# Reading side-chain substitutions in a minibinder against a GCN5-related N-acetyltransferase

The target is a GCN5-related N-acetyltransferase from Actinomycetota.

Target sequence: MTGSGRGHRRGAAPGTPADQAGPRGPSGVRLTRRLRLDPIGPEHARELWRLHRDPGVARWYGGRWTRGEAWESALHMERAWETDGVHKWIAHDRWTGELVGRGGLSRAVVDSLWCLEVGWAVRECFWGLGYASEIGRAGLEFAFDHLGADEVVSFTEVHNLRSRAVMERLGFGYAREIRHGGEPFALYLIRRP

Starting binder sequence: MSRVPESSKLLLRKRFYDIYRDENGTVTVYAARGLSPEDLARQKAEARRALDAYLEQERRRRA

In silico complex, binder last:
Amino acid sequence: MTGSGRGHRRGAAPGTPADQAGPRGPSGVRLTRRLRLDPIGPEHARELWRLHRDPGVARWYGGRWTRGEAWESALHMERAWETDGVHKWIAHDRWTGELVGRGGLSRAVVDSLWCLEVGWAVRECFWGLGYASEIGRAGLEFAFDHLGADEVVSFTEVHNLRSRAVMERLGFGYAREIRHGGEPFALYLIRRP
Amino acid sequence: MSRVPESSKLLLRKRFYDIYRDENGTVTVYAARGLSPEDLARQKAEARRALDAYLEQERRRRA
């Protein structure tokens, strides 16, 4: 299909209605019990910036982001969604539209090997309500049921007990300590059921 | 493997996207790839409206 051409690709296959587009893949847009999850893109840069100023988030994700960092991150995530069909979601309450956090999957390198990882960053005012688990579970379902992954990893700083507890509730098993950005992280792994 | 899980039920089929609900109630949009920027923007807008309508129906059922 040409993006700017004169609608030449309008022809339909014989005997098939207009819906002849190639195989469909998961767009990443999902509704869970309480959340609407959207693939992060540049339209979410302001929300990412606000999220990464939240004290509970900034503590564990490299401090407060500048607006430029949020913009660059949002652009990177959009490109990853476009090329790989997977990256992080922005999470809103599905009923009120309030920003809850971000999370989901990304491709990561752990000990020089490519992995699919899941993570979450939830606004502090929403802690203790199961939102991190809901985001993480959505990520695992996407990985296993839609992407066909055999395993997913998750990792956090060794002293981030809250996130480690979420990983355990999701069914991850502790694997080992790794170094990430020069800091010790706890690596967890879960295999396709 | 970008396949719809076999237990999922189709909620809506359109030219550039489908919407499914799985056995756990999770709703997922499946979209055609390789769309022009114009067709992609249209697909996103249409899918958003469809999800808003679905959520409105669900809210009424919960009452």

All structures and binding effects here are computed, and none has been tested at the bench.

## Step 1: L51E

Under L51E, the binder's predicted affinity moves downward. Leu51 sits in the binder's helix and rests against target Leu31; with glutamate there, no reliable binding arrangement emerges. The likely problem is that a carboxylate gives up water to approach a hydrocarbon side chain and gets little in return. The starting design remains the current lead.

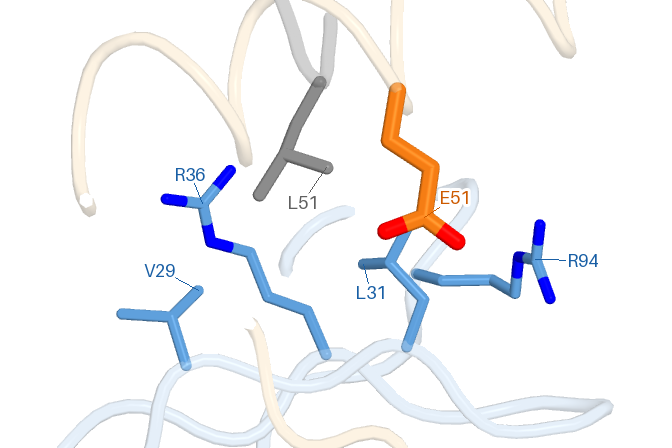
L51E overlaid on the earlier pose, with the old side chain gray, the new one orange, and target Val29, Leu31, Arg36 and Arg94 blue. Each close-up shows one of several predicted models, with close polar atoms joined by dashes; the text follows the consensus of the predictions, so the two can differ.

## Step 2: D39G

For D39G, the affinity forecast reads down. Binder Asp39, also in the helix, has no consistent contact with the target, yet the glycine variant cannot be placed with confidence. Contacts do not explain this, though glycine's flexibility may destabilize the helix. Asp39 stays.

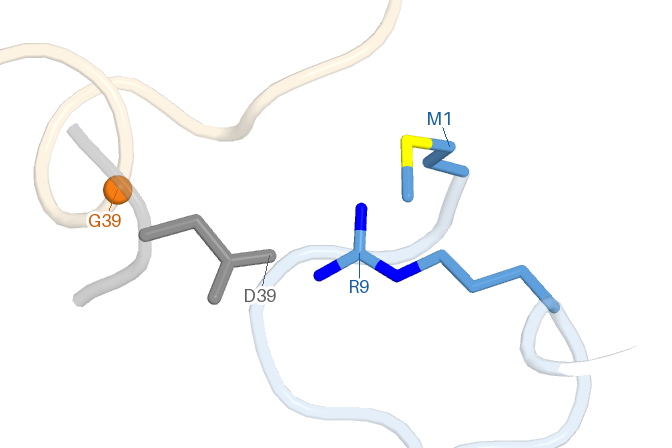
D39G superimposed on the earlier pose, with target Met1 and Arg9.

## Step 3: L55F

With L55F, the binder is predicted to grip the target worse. Leu55 of the helix lies against target Leu31 and Arg94, whereas the phenylalanine variant has no well-defined bound position. A rigid aromatic ring may be too bulky for this spot. The current lead is unchanged.

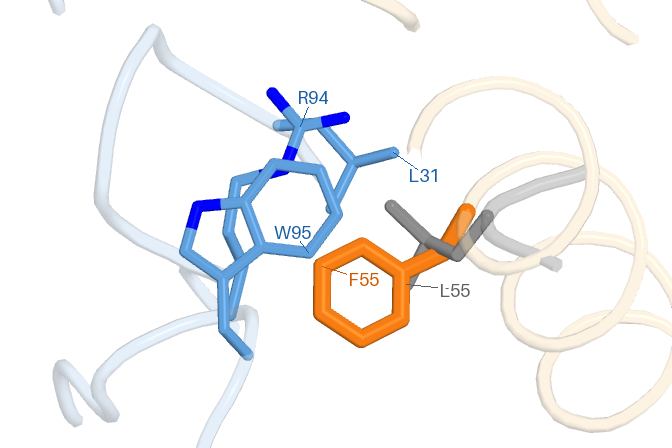
L55F with target Leu31, Arg94 and Trp95.

## Step 4: L55T

L55T is a large gain for predicted binding. Threonine gives up leucine's contact with target Leu31, but it still lies against target Arg94, now hydrogen bonds to it, and also touches target Trp95. A small side chain bearing both a hydroxyl and a methyl group plausibly suits this partly polar, partly aromatic patch.

Other contacts shift too. Binder Glu58 gains a salt bridge to target Arg94, binder Thr26 hydrogen bonds to target Glu141, and binder Arg48 settles against target Arg36, while binder Tyr54 comes away from target Leu31. Some of the benefit may come from this wider adjustment. The L55T variant becomes the current lead.

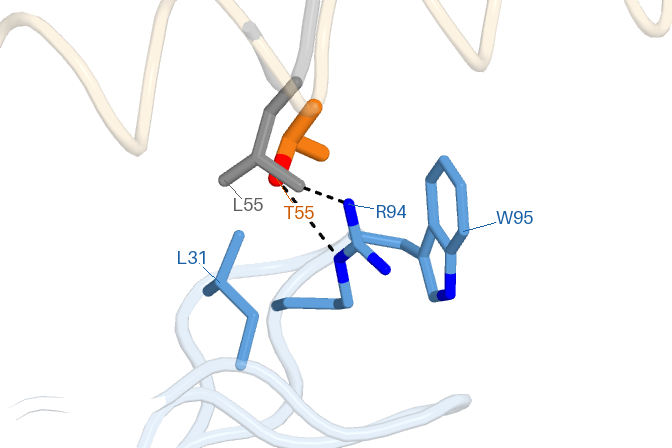
L55T with target Leu31, Arg94 and Trp95.

## Step 5: V27E

Under V27E, modelled affinity falls steeply. Val27, in the binder's third strand, pairs its backbone with that of target Leu31 and makes nonpolar contact with the same residue. The glutamate variant yields no trustworthy complex. Charge is probably costly beside this leucine, and glutamate also favors strand geometry less than valine does. The substitution is dropped.

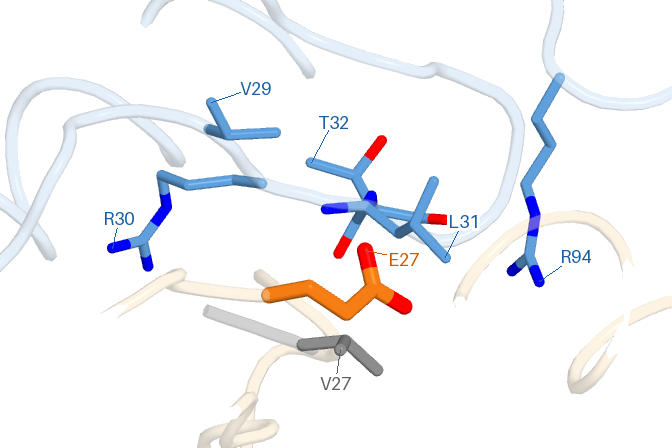
V27E overlaid on the earlier pose, with target Val29, Arg30, Leu31, Thr32 and Arg94.

## Step 6: E58D

The affinity prediction for E58D points sharply down. Like Glu58 in the binder's helix, aspartate forms a salt bridge with target Arg94 and touches target Trp95. Elsewhere, binder Val29 gains contact with target Ser27, and binder Thr26 loses its hydrogen bond to target Glu141.

These changes hardly explain so large a loss. Aspartate is one methylene shorter and may reach the same partners only with poorer geometry. Glu58 stays.

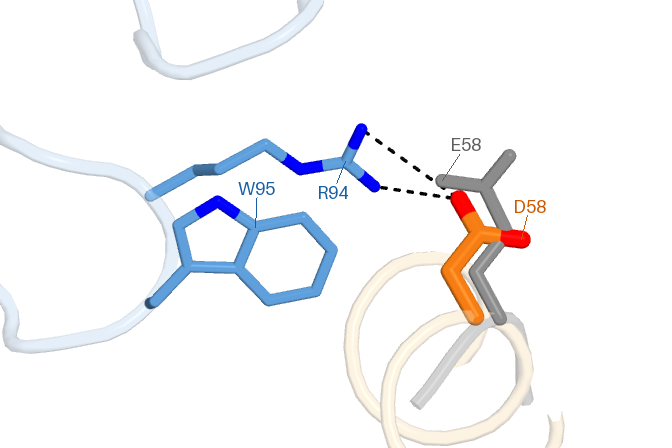
E58D with target Arg94 and Trp95.

## Step 7: A31F

With A31F, the binder is expected to hold the target far less well. Ala31 in the third strand shares a backbone hydrogen bond with target Gly25, and phenylalanine leaves the binding mode uncertain. Where two backbones approach so closely, a methyl group may fit while a ring pushes them apart. The current lead keeps alanine.

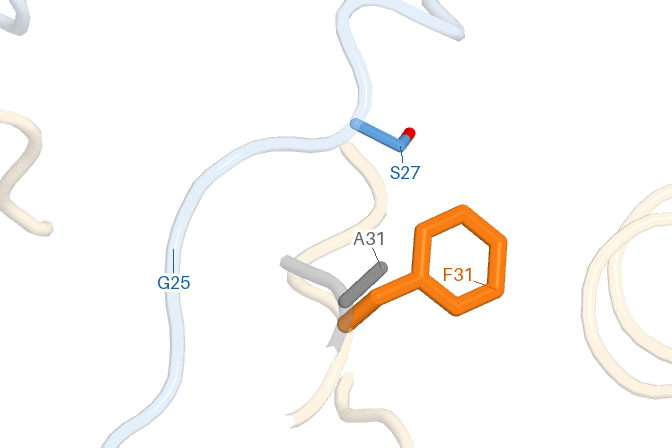
A31F with target Gly25 and Ser27.

## Step 8: V29S

V29S is a heavy loss for computed binding. Binder Val29, midway along the third strand, makes backbone hydrogen bonds with target Ser27 and Val29 and nestles against the latter. Serine offers the same backbone groups, yet no convincing complex forms. Valine's branched, nonpolar side chain probably keeps the strand extended and shields those bonds from water. Valine is retained.

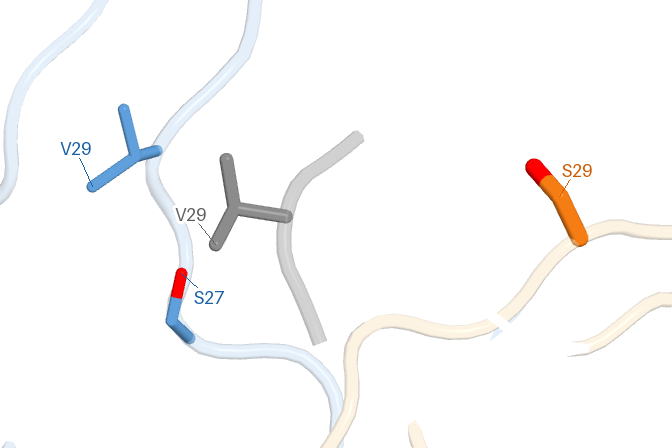
V29S superimposed on the earlier pose, with target Ser27 and Val29.

## Step 9: R15T

Under R15T, predicted affinity moves far downward. Arg15, in a binder loop, hydrogen bonds through its backbone to target Arg24; the threonine variant has no dependable placement. A backbone contact can still depend on the side chain, and threonine's branching close to the main chain may disfavor the loop shape required. Arg15 stays.

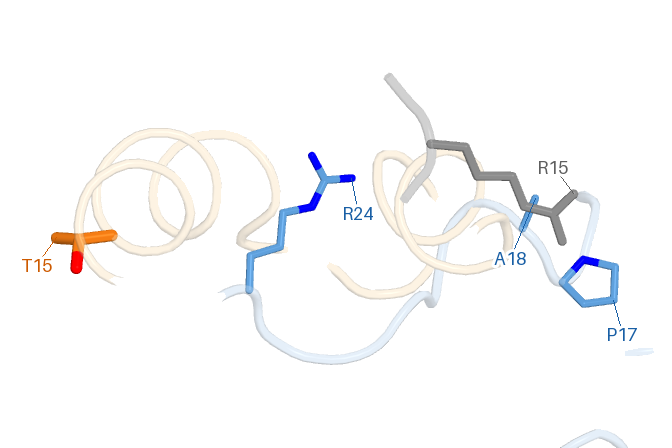
R15T overlaid on the earlier pose, with target Pro17, Ala18 and Arg24.

## Step 10: V27L

For V27L, the affinity forecast reads strongly up. Leucine preserves both of valine's interactions with target Leu31, the backbone pairing and the nonpolar contact. Around it, binder Pro5 now touches target Asp145, binder Tyr30 reaches target Arg24, and binder Thr26 trades its hydrogen bond to target Glu141 for contact with target Thr32.

A reasonable inference is that leucine's extra reach fills the space beside target Leu31 better and seats the strand more snugly. V27L joins L55T in the current lead.

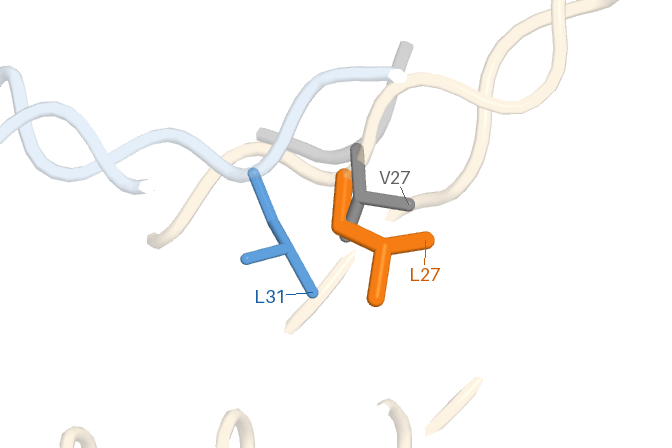
V27L with target Leu31.

## Step 11: L27Y

With L27Y, the modelled grip on the target is much weaker. Binder Leu27 pairs with and leans on target Leu31, but the tyrosine variant finds no clear seat. Its long, flat side chain may exceed the space that leucine fills. The current lead stands.

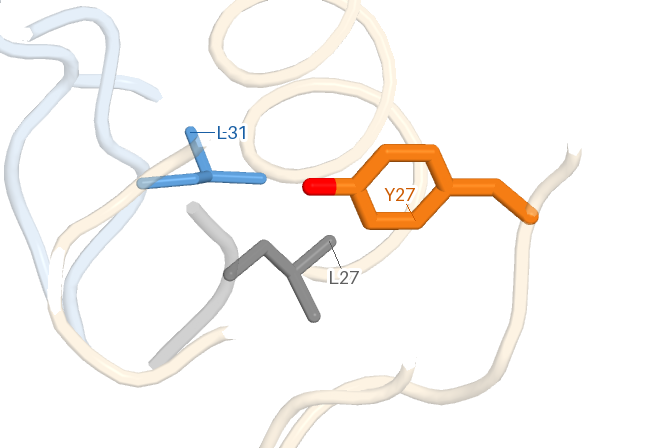
L27Y superimposed on the earlier pose, with target Leu31.

## Step 12: Y54T

Y54T is a major loss for predicted binding. In the current lead, Tyr54 of the helix only grazes target Arg94, so direct contacts do not account for the threonine variant's uncertain placement. The ring may support the binder's own fold in a way that threonine cannot. Tyr54 is kept.

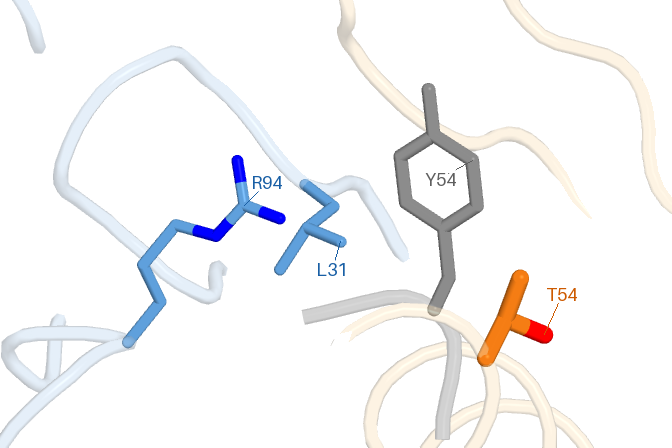
Y54T overlaid on the earlier pose, with target Leu31 and Arg94.

## Step 13: L27F

Under L27F, computed affinity drops sharply. The backbone pairing and nonpolar contact between binder Leu27 and target Leu31 give way to a poorly defined complex. Phenylalanine lacks tyrosine's hydroxyl and still fares badly, which suggests that the ring itself is the trouble. Taken together, the variants at this position point to a medium-sized aliphatic side chain, and leucine stays.

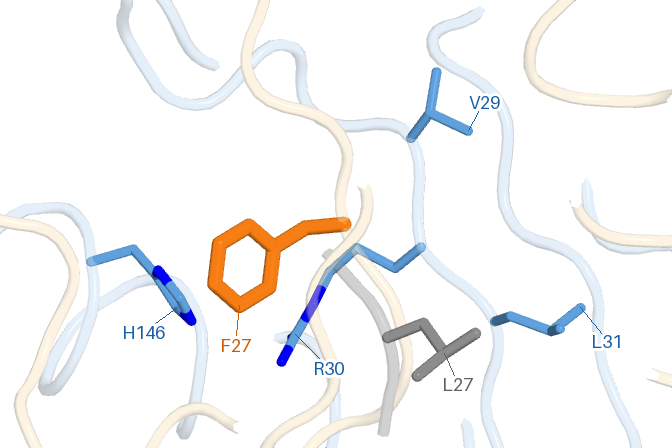
L27F superimposed on the earlier pose, with target Val29, Arg30, Leu31 and His146.

## Step 14: A32Q

The affinity prediction for A32Q is essentially flat. Ala32 in the binder's third strand only brushes target Pro23 and Arg24, while glutamine rests against target Ala21. Binder Thr28 also gains packing against target Arg30, and binder Arg33 pairs its backbone with target Pro23.

Added contacts need not pay off: here the cost of ordering a flexible side chain and a target loop may cancel the benefit. The substitution is not carried forward.

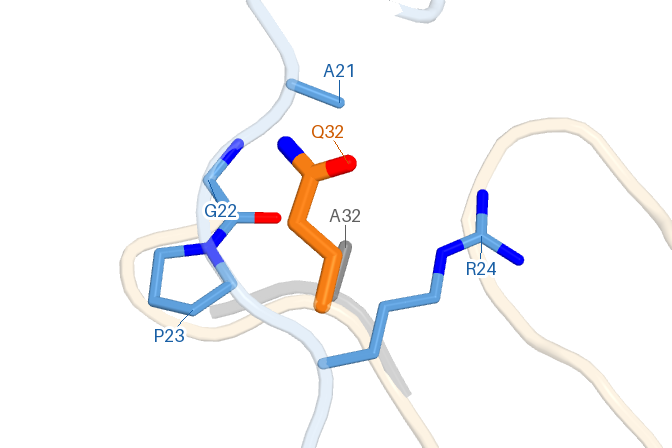
A32Q with target Ala21, Gly22, Pro23 and Arg24.

## Step 15: N24Q

With N24Q, the binder is predicted to grip the target far worse. Asn24, in the loop before the binder's third strand, hydrogen bonds to target Glu141, whereas glutamine makes only glancing contact with it. Both carry an amide, so the extra methylene probably moves that group out of position. Asparagine may also suit the turn better, and it is retained.

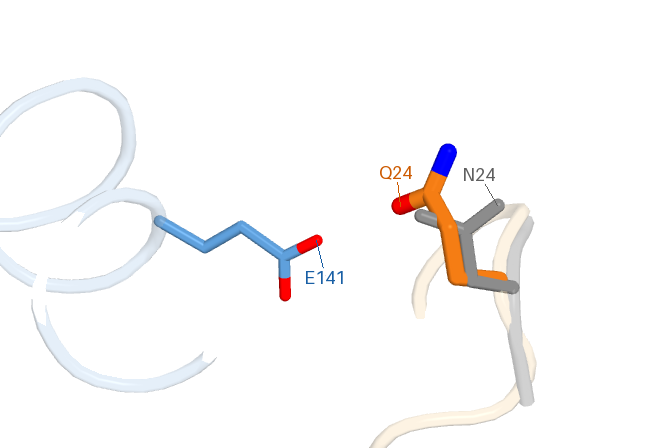
N24Q with target Glu141.

## Step 16: S2M

S2M is roughly neutral for modelled binding. Ser2, in the binder's N-terminal loop, touches target Pro26, and methionine does the same. Near a chain end that is probably mobile, extra nonpolar surface seems to add little. The current lead keeps serine.

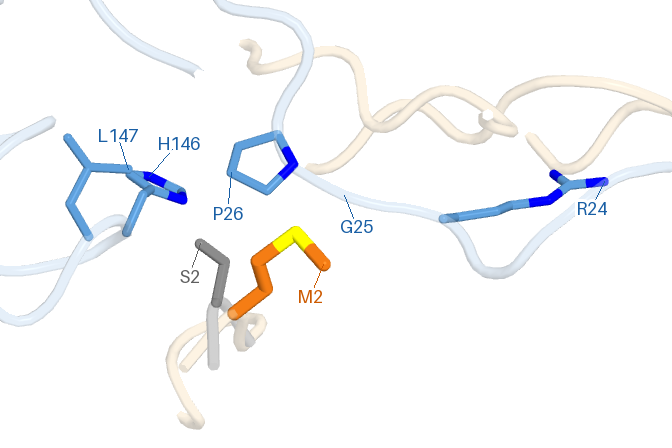
S2M with target Arg24, Gly25, Pro26, His146 and Leu147.

## Step 17: L35K

Under L35K, expected affinity moves steeply downward. Leu35, in the loop before the binder's helix, has only marginal contact with target Ala21, and the lysine variant cannot be positioned reliably. That contact is too slight to explain the result. Leucine may help hold the binder's helix against its strands, a role poorly suited to a charged residue. Leu35 stays.

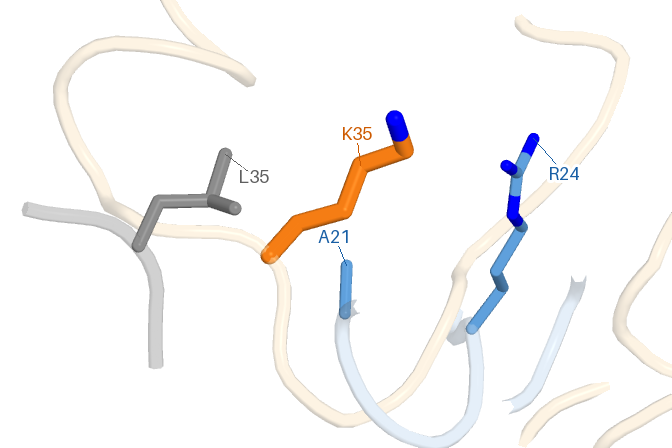
L35K overlaid on the earlier pose, with target Ala21 and Arg24.

## What this target wants from a binder

The best design overall carries V27L and L55T. Its interface is modelled with confidence, and it is predicted to bind far better than the starting design.

Final binder sequence: MSRVPESSKLLLRKRFYDIYRDENGTLTVYAARGLSPEDLARQKAEARRALDAYTEQERRRRA

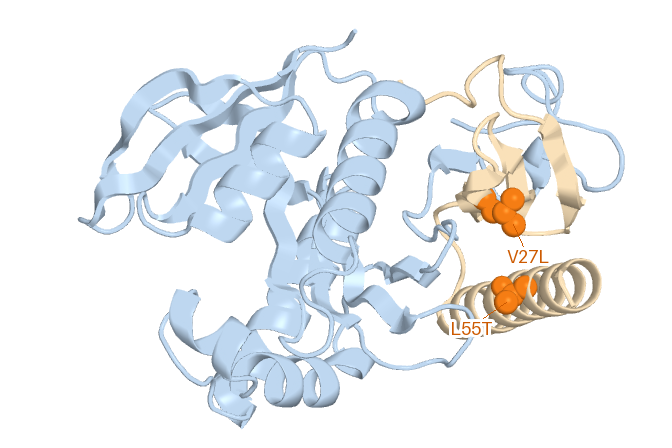
The final complex, with the target pale blue, the binder pale orange, and the side chains changed by V27L and L55T as orange spheres.

The predictions favor a binder strand whose positions 27, 29 and 31 pair with the target's backbone between Gly25 and Leu31. Among the side chains tried, leucine does best at 27, valine at 29 and the small alanine at 31. In the binder's helix, they favor nonpolar Leu51 against target Leu31, with the compact, hydroxyl-bearing Thr55 and the long, acidic Glu58 facing target Arg94 and Trp95. In the loops, they favor binder Asn24 beside target Glu141 and binder Arg15 at the backbone contact with target Arg24.

The same predictions argue against acidic side chains beside target Leu31, aromatic rings at binder positions 27, 31 and 55, and shortening Glu58 or lengthening Asn24. They also favor keeping binder Leu35, Asp39 and Tyr54, which have little or no contact with the target but may maintain the shape that presents the interface.